Let me start with a glutamate. It sits on a helix, right beside the edge of a strand, and it offers a binder a negative charge to work with in a neighbourhood that is otherwise largely greasy side chains and exposed strand backbone. The protein that carries it is a DUF1828 domain-containing protein from Chitinilyticum, and here is the chain we worked against: MHNDIELIFSPLQQKYTENDQTVEVCIYRLPDSGWTLEVVDQYNNSTIFDGEFESDQDAFDLFLSEIREQGIESFIGLAPGVVVH

That glutamate is E66. Our binder was an antibody Fv, a heavy-chain variable domain paired with a light-chain one, and it began like this: VH: QVQLVQSGAEVKETGESLNISCKVSGNLIDILHVSWVRQMPGNGLEWMGRIHLLLLNINYRPSFQGHVTISADKSTSTAYLQWRSLKASDTAMYYCARGVAKIKKGPSFDYLNMIWGQGTMVTVSS VL: EIVMTQSPLTLPVTPGAPASISCRSSQSLLDKNGDNLLDWYLQKPGQSPQLLIYLASNRASGVPDRFSGSGSGTDFTLKISRVEAEDVGVYYCMQSVQGYDFGQGTRLEIK

Residues are numbered straight along each chain as shown, not by an antibody scheme. And please keep in mind that every structure and every verdict on binding here was computed; nobody has measured any of it.

In the starting model, heavy-chain K104, in the third heavy loop, formed a salt bridge with E66, while its backbone and that of heavy-chain K102 paired with the target strand at I48 and D50. The first heavy loop laid L28 against the target's L7, Y28 and L30. The second put L55 over E24, C26 and V40. The light chain contributed less: K32 reached the backbone of E73, and Q98 rested on L78.

We began in the second heavy loop with heavy-chain I58→T. The isoleucine only grazed the target's N44. Computed for I58→T: unaltered binding to the target. The threonine grazed N44 in just the same way. The likely reason is that a side chain with so little contact had little to lose when it became smaller and more polar. The running best stayed as it was.

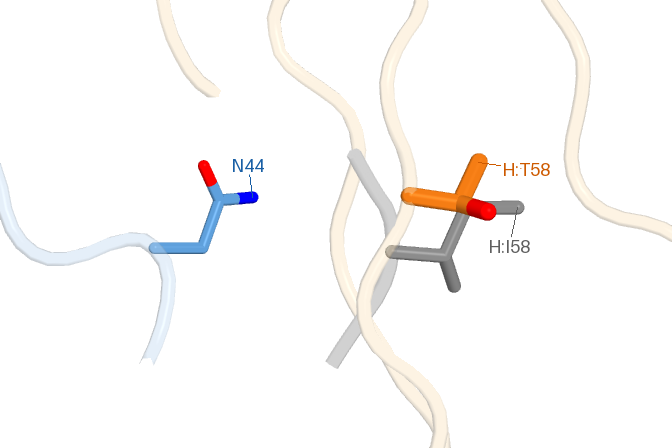
Close-up of heavy-chain I58→T, with the old side chain in gray, the new one in orange and the target's N44 in blue. Dashes in these pictures mark polar contacts in a single prediction; the description keeps to bonds found in a majority of the models.

Next came heavy-chain R50→A, in the same loop. The arginine had hydrogen-bonded to the target's N45. The R50→A variant's affinity probably stayed level with the running best. Alanine made only light contact with N44, but the backbone of light-chain V97 picked up a hydrogen bond to N45, which may have made up for the loss. The arginine was kept.

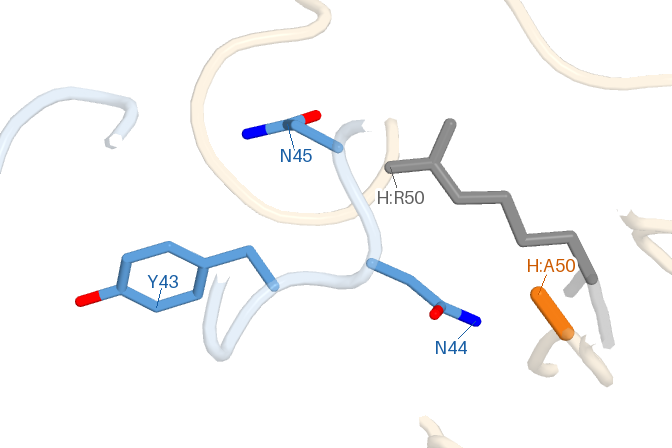
Close-up of heavy-chain R50→A, with the target's Y43, N44 and N45.

Then heavy-chain N57→R, again in the second loop. The asparagine's backbone hydrogen-bonded to N44, and its side chain had no listed contact. Now, when it came to N57→R, binding to the target was predicted to get better. The backbone bond survived, and the arginine side chain added a salt bridge with the target's E24, hydrogen bonds to N44 and to the backbone of D41, and packing against N44. Heavy-chain H33 let go of the N44 backbone in exchange. The probable gain was a long, positive side chain meeting an acid. This variant became the running best.

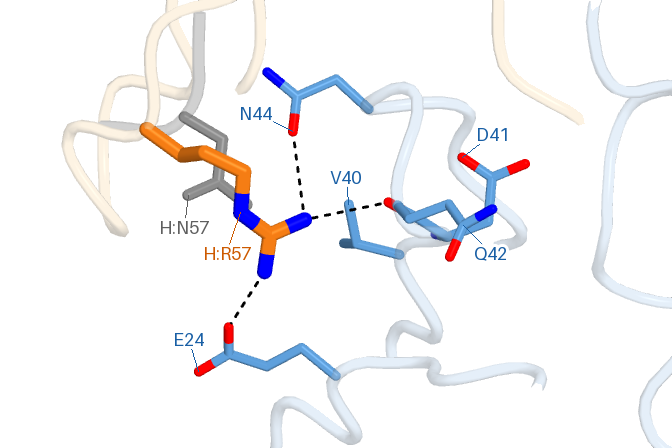
Close-up of heavy-chain N57→R, with the target's E24, V40, D41, Q42 and N44.

On that background we looked at heavy-chain G99→E, at the start of the third heavy loop. The glycine made no lasting contact with the target. It seemed, from the prediction, that the G99→E variant bound the target more strongly than the running best. Yet the glutamate made no lasting contact either, and the one change noted elsewhere was unhelpful on paper: heavy-chain R57 now sat near the target's K15, positive beside positive. The contacts don't explain this gain. The mutation was carried forward all the same.

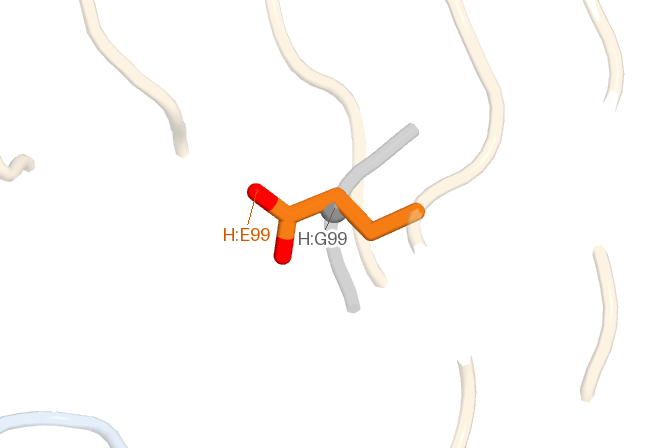
Close-up of heavy-chain G99→E, where no target residue is near enough to be drawn.

Heavy-chain N59→L took us back to the second loop. In the running best, N59's side chain hydrogen-bonded to N44 and to the backbone of Y43, and it leaned on P80. Computed for N59→L: much weaker binding to the target. Leucine kept only light contact with Y43 and N44, and heavy-chain L28, H52 and L55 each lost some packing as well. A greasy side chain can't replace an amide's hydrogen bonds, which is probably a good part of the cost. The asparagine stayed.

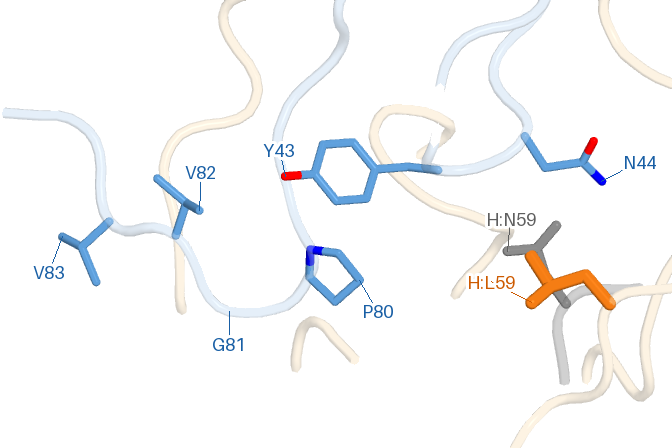
Close-up of heavy-chain N59→L, with the target's Y43, N44, P80, G81, V82 and V83.

The same position was tried with a longer, more flexible side chain, heavy-chain N59→M, replacing the same asparagine and the same contacts. The N59→M variant's affinity probably sank far below the running best. Methionine did hold on to P80, but both hydrogen bonds were gone, and so was heavy-chain H33's bond to S46. Since packing on P80 was not enough to rescue it, the lost hydrogen bonds remain the likeliest shared fault of the two variants. Asparagine stayed again.

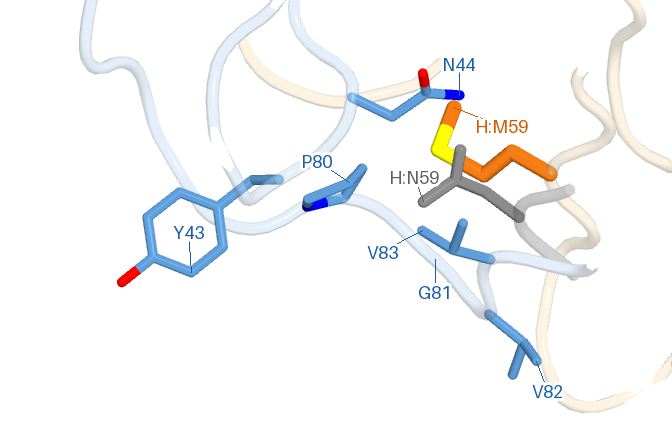
Close-up of heavy-chain N59→M, with the target's Y43, N44, P80, G81, V82 and V83.

We returned to position 50 with heavy-chain R50→S. By now the arginine's side chain was bonding to the backbone of N44. Now, when it came to R50→S, binding to the target was predicted to get worse. The serine made no lasting contact, the whole pose shifted, and heavy-chain L28, I29 and H52 each lost packing. Serine is probably too short to do the arginine's job. Remember, though, that alanine, shorter still, had come out level on the earlier background, so the price of losing this arginine may depend on what surrounds it. The arginine was kept.

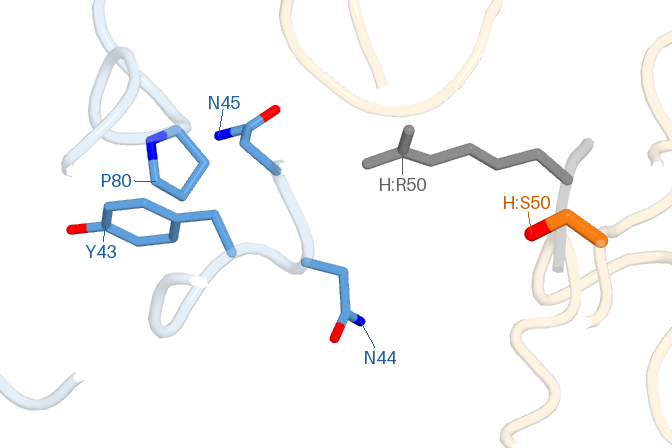
Close-up of heavy-chain R50→S, with the target's Y43, N44, N45 and P80.

Now back to our glutamate, with heavy-chain K104→I. This lysine had its salt bridge with E66, it lay against F49 and E66, and its backbone paired with I48 and D50. It seemed that the K104→I variant would bind the target less strongly than the running best. Isoleucine kept only a slight touch on I48. Heavy-chain H33 and R57 found some new contacts, but they evidently didn't compensate. An uncharged side chain has nothing to offer E66, and that is the likely reason. The lysine stayed.

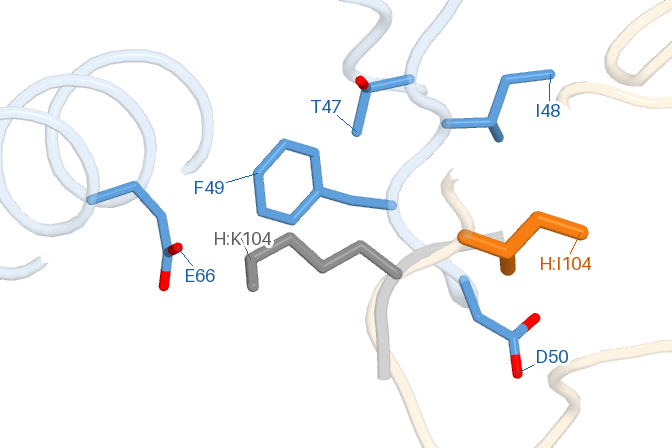
Close-up of heavy-chain K104→I, with the target's T47, I48, F49, D50 and E66.

Over to the light chain and its third loop, with V97→L. The valine rested against the target's L78. Computed for V97→L: tighter binding to the target. Leucine rested on the same L78, and heavy-chain R57 was no longer crowded by K15. A slightly larger greasy side chain probably suits a greasy neighbour, though the relief at K15 may have helped too. This became the running best.

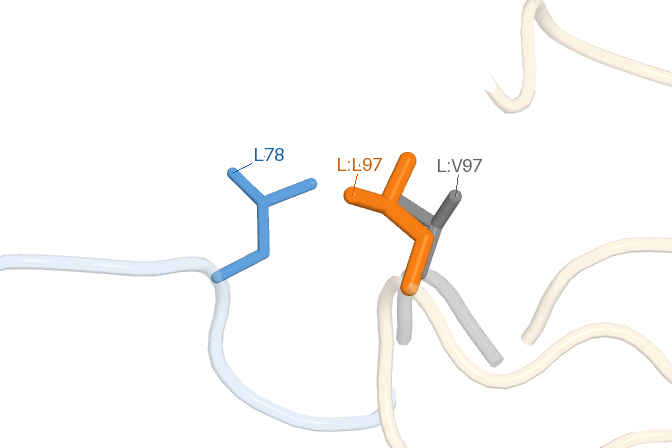
Close-up of light-chain V97→L, with the target's L78.

In the first heavy loop, we looked at heavy-chain L32→R. The leucine lay against the target's Y28. The L32→R variant's affinity probably sank below the running best. That may surprise you, because the arginine gained a salt bridge with E38, a hydrogen bond to Y28 and more packing. But heavy-chain H33 lost its own bond to E38, and heavy-chain L28 came away from R29 and L30. The new charge probably disturbed more than it added. The leucine was kept.

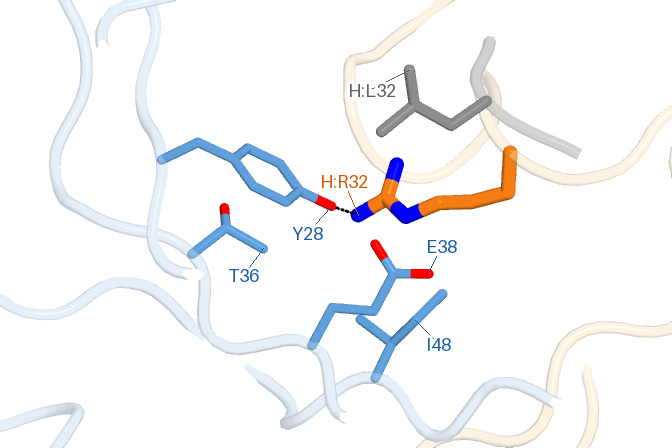
Close-up of heavy-chain L32→R, with the target's Y28, T36, E38 and I48.

Then the strand pairing, with heavy-chain K102→N. The lysine's contribution was backbone to backbone, a hydrogen bond with I48. Now, when it came to K102→N, binding to the target was predicted to get worse. That bond was gone, leaving a faint touch on I48, while heavy-chain K104 gained packing on T47. The likely cost was the lost backbone pairing. The lysine stayed.

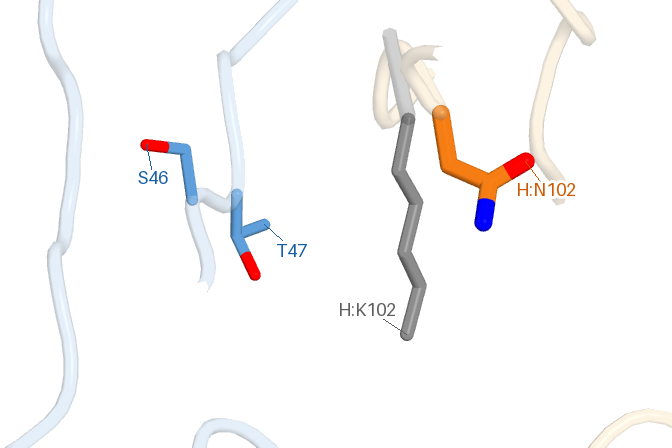
Close-up of heavy-chain K102→N, with the target's S46 and T47.

Heavy-chain K102→T put another short, polar side chain in place of the same lysine and its backbone bond to I48. It seemed that the K102→T variant would bind the target far less strongly than the running best. The model couldn't place this one with any confidence, so there are no new contacts to read, and no firm reason to give. The lysine stayed here too.

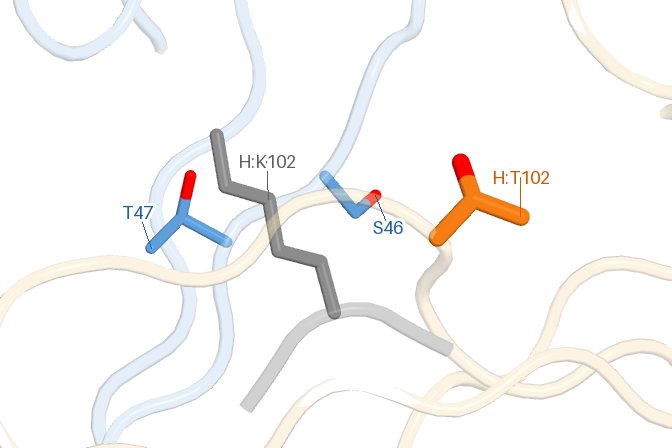
Close-up of heavy-chain K102→T, with the target's S46 and T47.

What if the charge facing E66 were kept but its carrier changed? That was heavy-chain K104→R, replacing the lysine with its salt bridge, its packing on F49 and E66, and its backbone pairing. Computed for K104→R: weaker binding to the target. The salt bridge, the backbone bonds and the contact with F49 all survived; only the packing on E66 went. So charge alone wasn't enough, and arginine's bulkier head probably fits less well. Lysine was kept.

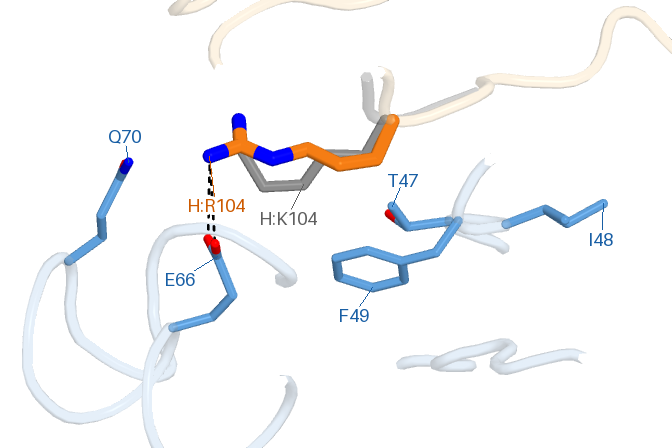
Close-up of heavy-chain K104→R, with the target's T47, I48, F49, E66 and Q70.

Light-chain N33→H, in the first light loop, replaced an asparagine with no lasting contact of its own. The N33→H variant's affinity probably sank below the running best. The histidine just brushed S74, and across the interface heavy-chain W47 lost its packing on P80. That loss may matter, but the contacts don't really settle it. Asparagine stayed.

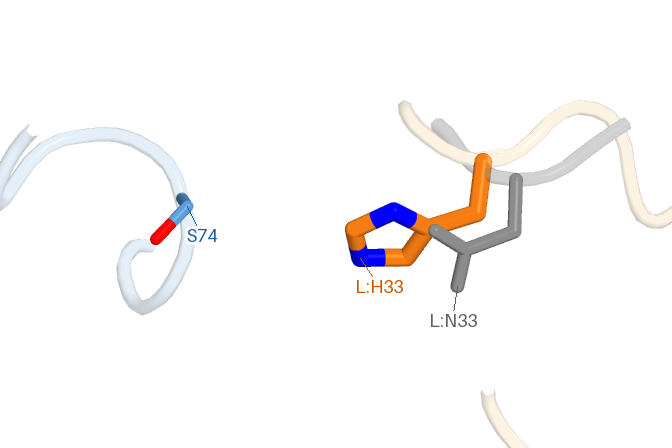
Close-up of light-chain N33→H, with the target's S74.

Heavy-chain L28→Y changed the leucine that lay against the target's L7, Y28, R29 and L30. Now, when it came to L28→Y, binding to the target was predicted to get worse. The tyrosine settled on I5 instead, giving up all four of those neighbours, and heavy-chain I31 lost its own hold on I5. The bulkier, more polar ring probably suits this greasy patch less well. The leucine was kept.

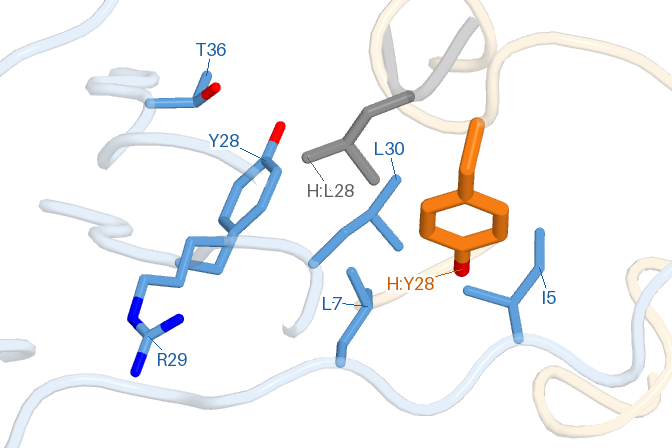
Close-up of heavy-chain L28→Y, with the target's I5, L7, Y28, R29, L30 and T36.

That was the end of the series. The overall best was the starting antibody plus heavy-chain N57→R, heavy-chain G99→E and light-chain V97→L, and it was predicted to bind far better than the start: VH: QVQLVQSGAEVKETGESLNISCKVSGNLIDILHVSWVRQMPGNGLEWMGRIHLLLLRINYRPSFQGHVTISADKSTSTAYLQWRSLKASDTAMYYCAREVAKIKKGPSFDYLNMIWGQGTMVTVSS VL: EIVMTQSPLTLPVTPGAPASISCRSSQSLLDKNGDNLLDWYLQKPGQSPQLLIYLASNRASGVPDRFSGSGSGTDFTLKISRVEAEDVGVYYCMQSLQGYDFGQGTRLEIK

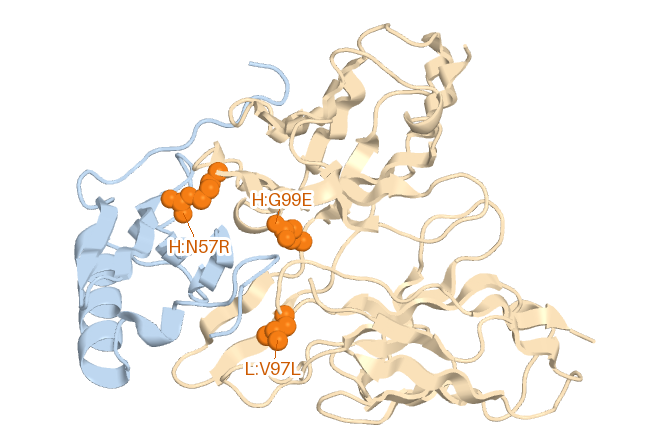
The whole final complex, with the target in pale blue, the binder in pale orange, and the side chains that differ from the start as orange spheres.

So what did this target want, as far as the predictions go? They favored a lysine at heavy-chain 104, facing E66: isoleucine lost the charge, and arginine kept it but still fell short. They favored a long, positive side chain at heavy-chain 57, within reach of E24, and an asparagine at 59, hydrogen-bonding to N44 and the Y43 backbone, where leucine and methionine both failed badly. Heavy-chain 102 was best left as lysine, with its backbone paired to I48. Against the greasy surfaces, leucine was favored at heavy-chain 28 and 32 and at light-chain 97.

Some advice has to stay loose. Arginine at heavy-chain 50 looked dispensable on one background and useful on another. Glutamate at 99 was favored without a visible reason, as was keeping asparagine at light-chain 33. Position 58 didn't seem to mind. What the predictions warned against was putting greasy side chains where hydrogen bonds are made, disturbing the pairing with the strand, and adding a charge to the first heavy loop, even one that finds a partner.